Designing a minibinder against SecB

A tyrosine stood out from a helix of our target, the preprotein translocase subunit SecB from Comamonadaceae, offering both a ring to lean on and a hydroxyl to hydrogen-bond with. Nearby ran the exposed edge of a β-sheet.

The target sequence: MSALTVHRPVLRSFRVLACQGDNRGEAAGVAMRLDFQQEIEFGLAVPEVAGAPLMVGVKIKLETVATNHNDASDVARYSSEYEARFYYPAGVTEDAVAPLLDDHDYQYALIAQAYPLAMTHLRRELQAMGLDARELPLGLP

The starting binder, 76 residues long: RYEWRPRPGSKRPPFYYRYRMTASFLYDPDDGGKATPLPDAKVEVDADESMSPEEVERRLEMMRRFRRDWLAALRR

Predicted starting complex, target first:
């Protein structure tokens, strides 16, 4: 591997921070419009406890709205928020990683680890609500 | 225990980025549950006055790549 991997944090936790689903109307046998909104936050977080390692946080907020395509009536809504935490080894300093944090491939490599976990949860939740959208992408290629 | 720390006096933390994407699909139950993408999905990045136009464009390109991969996976 190249020098680009000198300081790469390790995914140590993934949590669902909040989720809420709401079935509003009939979905069976009806063409639906599915509207997805996602917000991804990426950044460095600094510990309050001395000696604790630096952490990169990836937060993913997803919103899904399903409406009846023919009459625009509400069918379902789902929202969720996720957090992935990646930790550096002890002793890694902010100065050592700051140039890496602006690199878009570095960001993509970390986000790509968190995103499939969020999508797996989303698909399971939509299926539980009766919205079997099996062809939605669950991860990055 | 952990805080996303902005620089003092900065409107945006130097290592904090926020990306937004929307996508819409038509789901047809008569076509095996196939989801067909609808046009004009949007990609945005939060920018402030300190972010250069080149930096904004790099971040938008990352999210366009992400959306493109989404849509390609859907068509399979």
């Amino acid at each position: 591997m190249s020098a680009l991997t000198v300081h790469r944090p390790v995914l140590r936790s993934f949590r669902v921070l909040a989720c809420q689903g709401d079935n509003r109307g009939e979905a069976a046998g009806v063409a639906m419009r599915l509207d997805f909104q996602q917000e991804i936050e990426f950044g460095l977080a600094v510990p309050e406890v001395a000696g604790a390692p630096l952490m990169v946080g990836v937060k993913i907020k997803l919103e899904t709205v399903a409406t009846n395509h023919n009459d625009a009536s509400d069918v379902a809504r789902y929202s969720s928020e996720y957090e992935a935490r990646f930790y550096y080894p002890a002793g890694v300093t902010e100065d050592a990683v700051a140039p890496l944090l602006d690199d878009h491939d570095y960001q993509y490599a970390l986000i790509a680890q968190a995103y499939p976990l969020a999508m797996t949860h989303l698909r399971r939740e939509l299926q539980a609500m009766g919205l079997d959208a099996r062809e939605l992408p669950l991860g990055l290629p | 225990r952990y805080e996303w720390r902005p620089r003092p006096g900065s409107k945006r933390p130097p290592f904090y980025y926020r990306y937004r994407m929307t996508a819409s699909f038509l789901y047809d139950p008569d076509d095996g549950g196939k989801a067909t993408p609808l046009p004009d999905a949007k990609v945005e990045v939060d920018a402030d006055e300190s972010m250069s136009p080149e930096e904004v464009e790099r971040r938008l390109e990352m999210m366009r790549r992400f959306r493109r991969d989404w849509l390609a996976a859907l068509r399979r």

All structures and outcomes here were computed from a model, so they are plausible predictions that no measurement has checked.

That tyrosine, the target's Y108, met the binder's helix. The binder's long second strand paired with the target from M32 to F42, and its short first strand lay beside target V46. Each variant was compared with the parent sequence, meaning the best design up to that point.

1. We begin with Y19K+L74K. On the binder's long strand, Y19 paired backbones with target I40 and hydrogen-bonded to Q107, while L74, just past the helix, grazed target P137. The variant was predicted to bind more weakly, and the model could not place it reliably. Lysine may have been a poor replacement for a partly buried ring, though either substitution could have been responsible.

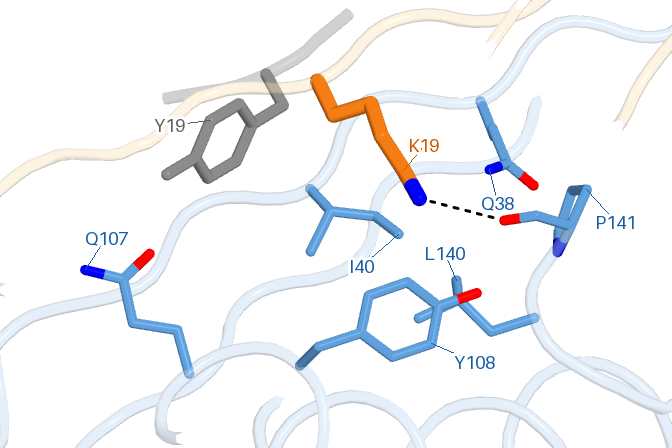
Y19K, with the old side chain in gray, the new one in orange, and target residues including I40, Q107 and Y108 in blue. Throughout, dashed lines are the polar contacts of just the one model drawn; the text counts only contacts that most of the models share.

2. Y16W+L26E altered both ends of the long strand, where Y16 hydrogen-bonded to target E41 and L26 rested on target H69. Predicted binding stayed about the same. W16 made a backbone bond with target F42 and reached L44, A98 and L101, whereas E26 kept little contact. A gain may have offset a loss.

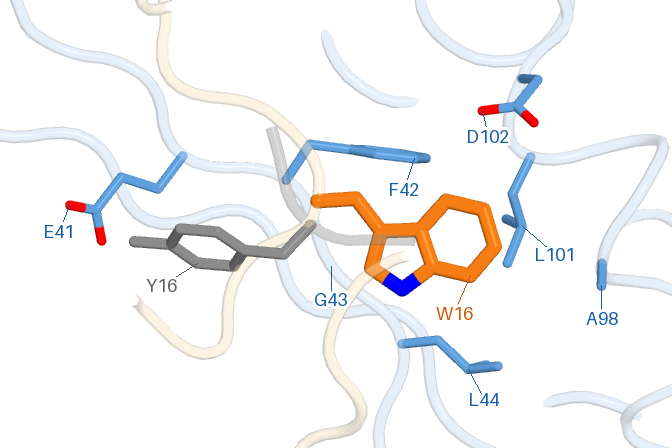
Y16W beside target E41, F42, L44, A98 and L101.

3. Next came R1G+F15I. R1 made a backbone bond with target E48, and the loop residue F15 lay against target L44, A98 and L101. The model predicted no real change in binding. Glycine kept the backbone bond, which needs no side chain, and I15 both touched target L44 and bonded to its backbone, perhaps making up for its shorter reach.

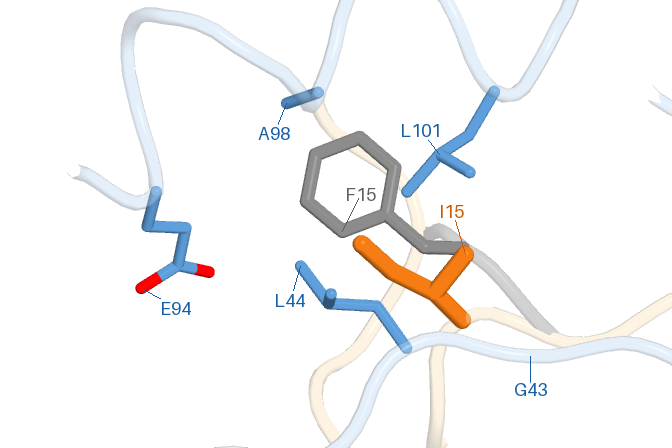
F15I with target L44, A98 and L101.

4. W4Y+Y16H exchanged rings for other rings. W4, on the short strand, covered target G43, A45 and G57, and Y16 met target E41. This variant was predicted to bind about as tightly as the parent sequence. Y4 covered the same patch plus L44, and H16 paired with the backbone of target F42. Such small target residues probably left a flat surface that suited either ring at position 4.

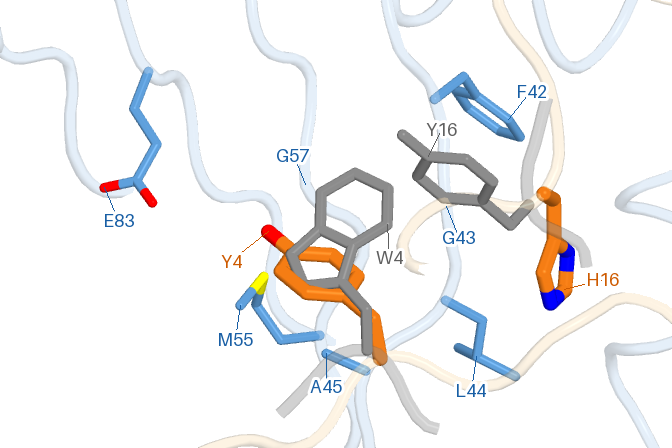
W4Y+Y16H near target F42, G43, A45 and G57.

5. Y17Q+M21N+S24D fell entirely within the long strand. Y17 hydrogen-bonded to target D102 and leaned on Q107, M21 lay against target Q38, and S24 hydrogen-bonded to target R33 and D35. The result was predicted to bind far more weakly. No dependable complex emerged, so the causes could only be inferred: smaller polar residues may have given up packing, and D24 may have repelled target D35.

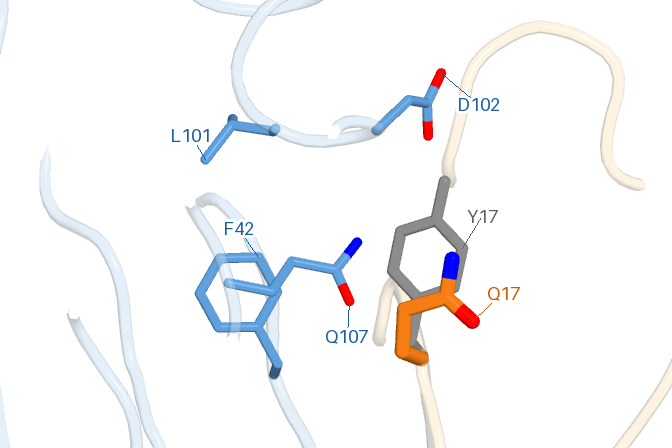
Y17Q with target F42, L101, D102 and Q107.

6. In Y2P+R20E+M63Q, the old Y2 nestled among target A45, V46, P47, M55 and Y87, R20 formed a salt bridge with target E39, and the helix residue M63 brushed target I40. Predicted binding was essentially unchanged. Yet P2 touched only target E83, E20 faced a like charge, and Q63 had no lasting partner. The contacts did not explain this tolerance.

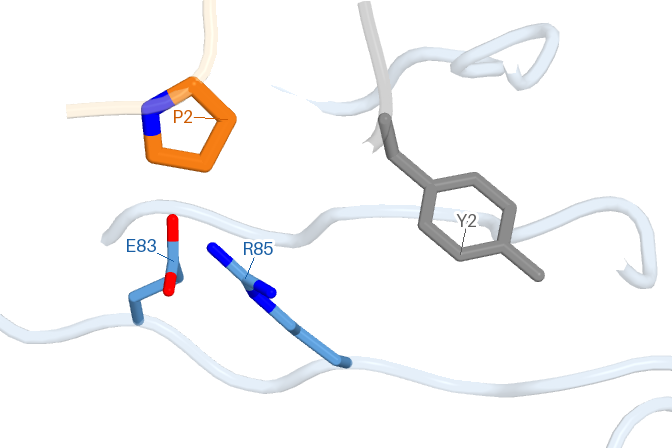
Y2P near target E83 and R85, with the old binder overlaid on the new pose.

7. R5I+R18W+F66Q spanned a loop, the long strand and the helix. R5 touched target V46, R18 formed salt bridges with target E39 and E41, and F66 sat among target Y108, Y115 and L140. Here the binder was predicted to bind more weakly, and its placement was uncertain. Losing the charge pairing or the helix's hydrophobic packing could each have contributed.

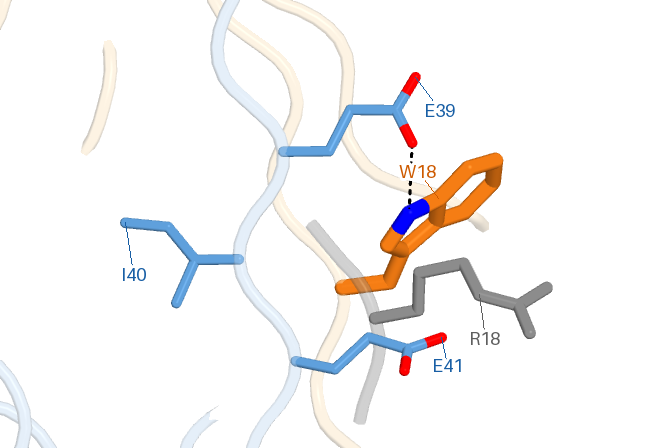
R18W opposite target E39, I40 and E41.

8. F15I+R20K+R58A replaced the ring beside target L44, the arginine bridging to target E39, and a helix residue with no regular partner. The prediction for binding hardly moved. I15 now touched target E41, and K20 lay against target E39 without the salt bridge. As in variant 6, that bridge appeared dispensable.

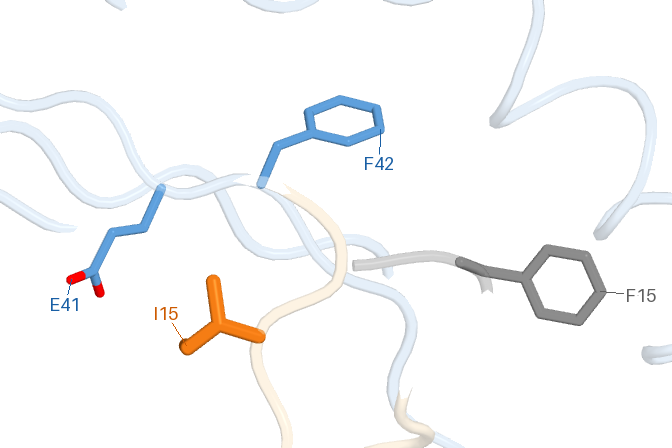
F15I near target E41 and F42, with the old binder superposed on the new pose.

9. E3Q was a single substitution in the short strand, where E3 paired backbones with target V46 and sat near the like charge of E48. It was predicted to bind much as before. Q3 kept the backbone bond and the contact with target E48, suggesting that the repulsion had cost little.

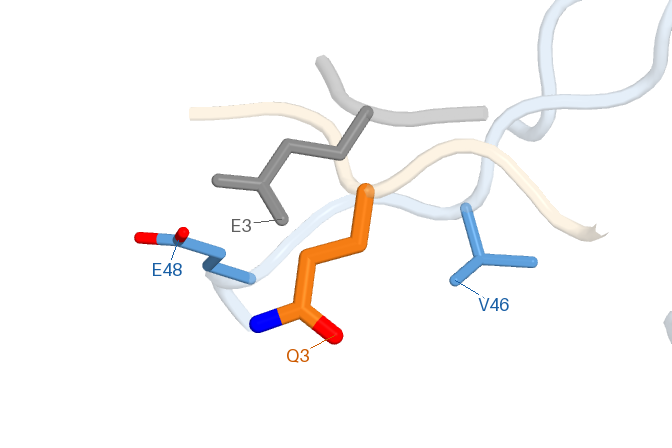
E3Q beside target V46 and E48.

10. W70L+L74F lay at the far end of the helix, where W70 rested on target Y115 and L74 skimmed target P137. Again, predicted binding held level. L70 scarcely reached Y115, F74 brushed target R123 and L138, and binder R65 lost its salt bridge with target D105. A new contact between binder R58 and target H104 may have partly compensated.

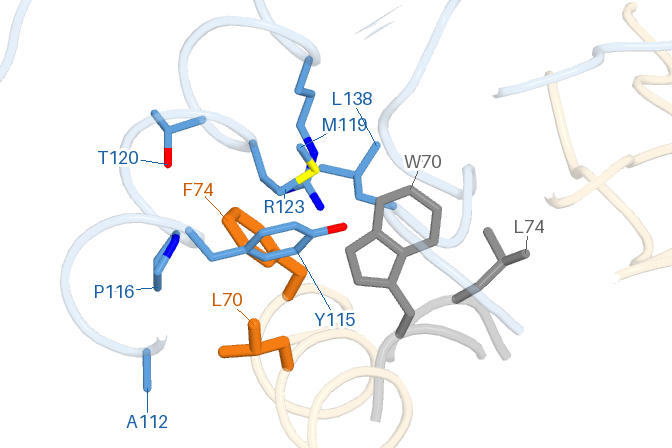
W70L+L74F near target Y115, R123 and L138, with the old binder overlaid on the new pose.

11. E3W+R18N replaced the glutamate beside target E48 and the arginine bridging target E39 and E41. The pair was predicted to bind more weakly. W3 kept the backbone bond and packing, while N18 offered the target's glutamates only neutral hydrogen bonds. Losing that positive charge was the likelier cause, consistent with variant 7, although R18 was never changed alone.

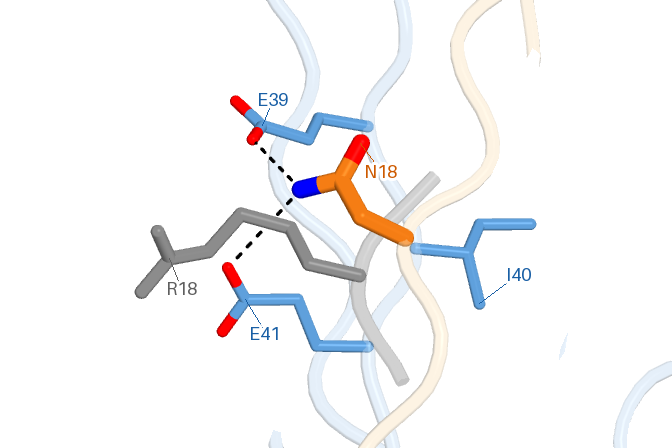
R18N opposite target E39, I40 and E41.

12. E3R+A23N changed a residue in each of the paired strands, where E3 bonded to the backbone of target V46 and A23 to that of target F36. This variant was predicted to bind more tightly, and it replaced the starting design as the parent sequence. Both backbone bonds remained, and binder K34 and L74 gained contacts with target E135 and L136, respectively. R3 made no salt bridge with target E48, so the local contacts left the gain unexplained.

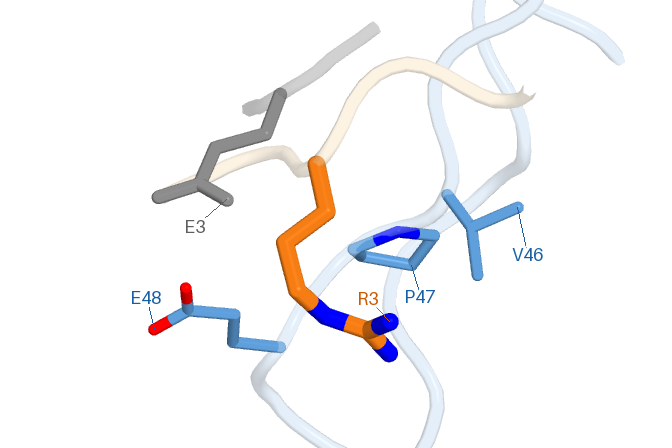
E3R beside target V46, P47 and E48.

13. A73T sat near the end of the helix, where alanine only grazed target P137, G139 and P141. With threonine, the binder was predicted to bind more tightly, and the substitution was carried forward. T73 hydrogen-bonded to the backbone of target G139 and pressed against G139 and L140. Having both a hydroxyl and a methyl group probably suited a loop that offered exposed backbone beside nonpolar surface.

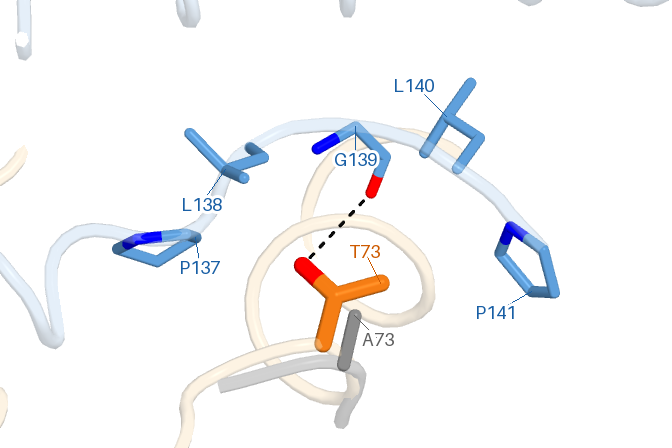
A73T alongside target residues P137 to P141.

14. In Y16I+P53E, the old Y16 by now only brushed target F42 and G43, and the binder's P53, in its helix, had no lasting target contact. The variant was predicted to bind more weakly. I16 made only glancing contacts and E53 no steady ones, so the interface offered little explanation. Position 16 may have preferred a ring, or proline may have helped start the helix.

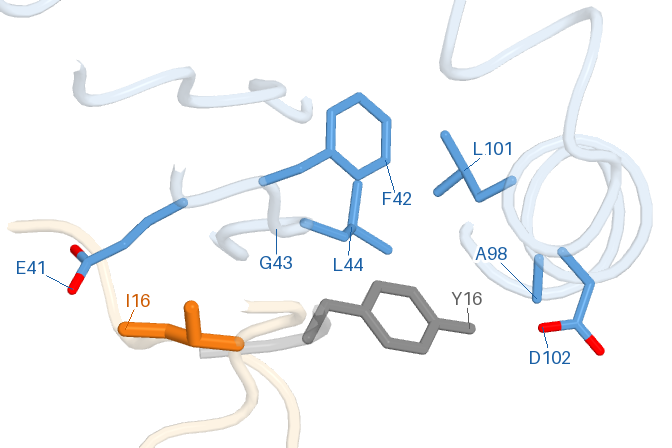
Y16I near target E41, F42, G43 and L101.

15. Y17F+T73S removed the hydroxyl that bonded to target D102 and the methyl from the threonine lying against target G139 and L140. The trimmed binder was predicted to bind more weakly. F17 kept its packing but lost the side-chain hydrogen bond, while S73 kept its hydrogen bond but lost the packing. Either loss, or both, could have mattered.

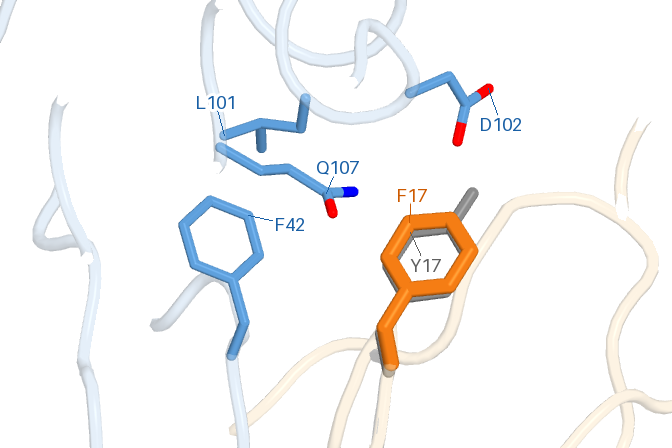
Y17F with target F42, L101, D102 and Q107.

16. Y27Q altered the end of the long strand, where the ring lay among target M32, L34, D132 and A133. Alone, this substitution gave a binder predicted to bind more weakly. Q27 preserved the hydrogen bonds to the target backbone but packed only against L34, and binder G32 and K34 lost hold of target R134 and E135. The ring probably helped tie the target's strand and neighbouring loop to the binder.

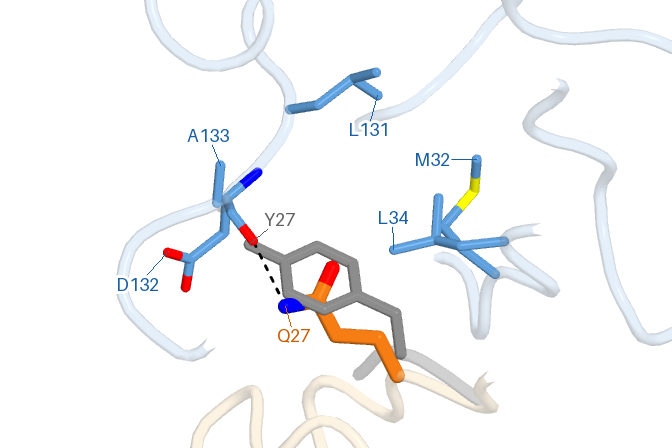
Y27Q among target M32, L34, D132 and A133.

17. Y16W+R75P involved lightly engaged residues, Y16 near target F42 and G43, and R75, in the tail, near target E135. Predicted binding was neither tighter nor weaker to any clear degree. W16 again reached target L44, A98 and L101, and P75 settled against target E135 as binder K34 left it. The added contacts brought no evident benefit, and the parent sequence stood.

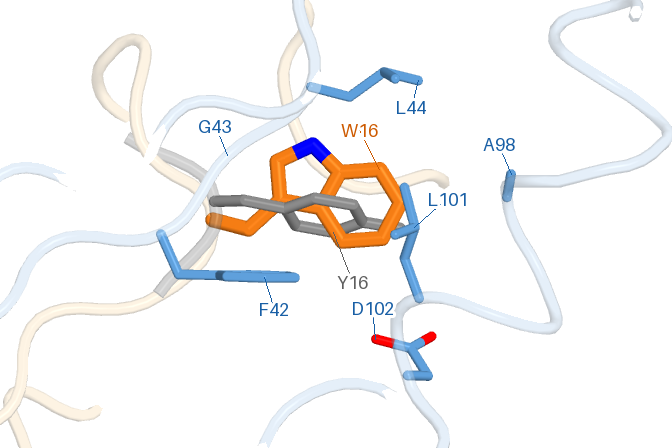
Y16W beside target F42, G43, L44, A98 and L101.

18. R1G+R3E+R75P changed both ends of the chain. R1 and R3 made backbone bonds with target E48 and V46, respectively, and R75 grazed target E135. The combination was predicted to bind more tightly and became the parent sequence. The backbone bonds survived, P75 rested on target E135, binder W4 reached target M55, and T73 added a bond to the backbone of target L138. No single substitution could take the credit, since R1G and R75P had each appeared in neutral variants. The return of E3 suggested that arginine had not been essential there.

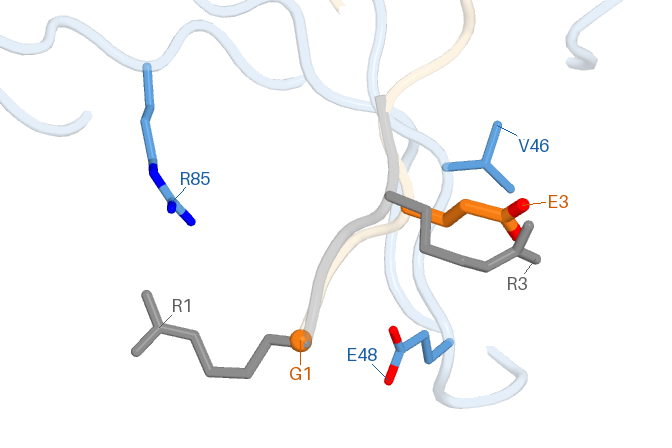
R1G+R3E near target V46, E48 and R85.

That variant was the best overall. It differed from the start by R1G+A23N+A73T+R75P and was predicted to bind far more tightly, with a confidently modelled interface.

The final sequence: GYEWRPRPGSKRPPFYYRYRMTNSFLYDPDDGGKATPLPDAKVEVDADESMSPEEVERRLEMMRRFRRDWLATLPR

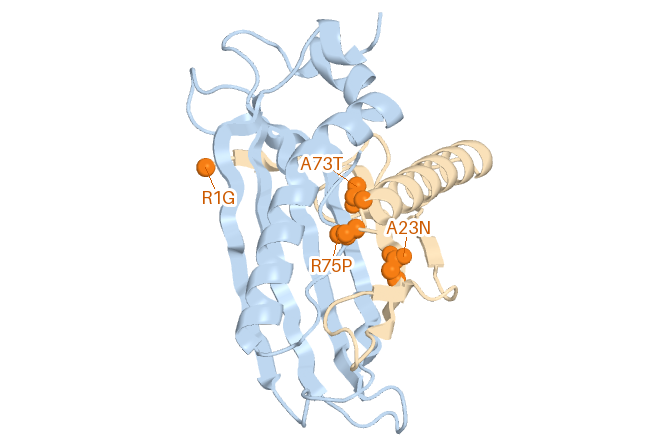
The whole final complex, with the target in pale blue, the binder in pale orange, and side chains that differ from the start as orange spheres.

So what did this target want from a binder? The predictions favored a long strand paired with the target's sheet edge, with side chains matched to what lay alongside. That meant tyrosines at binder positions 17 and 19 to hydrogen-bond with target D102 and Q107, a positive charge at 18 for target E39 and E41, and an aromatic ring at 27 near target L34. Of these, only position 27 was tested alone. Asparagine fitted at 23, where it bonded to target Q38 in the final model.

On the helix, the predictions favored threonine at 73, which both bonded to and packed against the target's terminal loop, and probably a large hydrophobic residue at 66, against target Y108 and Y115. Binder positions 1, 15 and 20 were forgiving, and 4 and 16 accepted other rings. The changes to avoid were those seen in variants predicted to bind more weakly: replacing the rings at 17, 19, 27 or 66 with flexible polar side chains, removing the charge at 18, and trimming 17 and 73 so that they could no longer both pack and hydrogen-bond.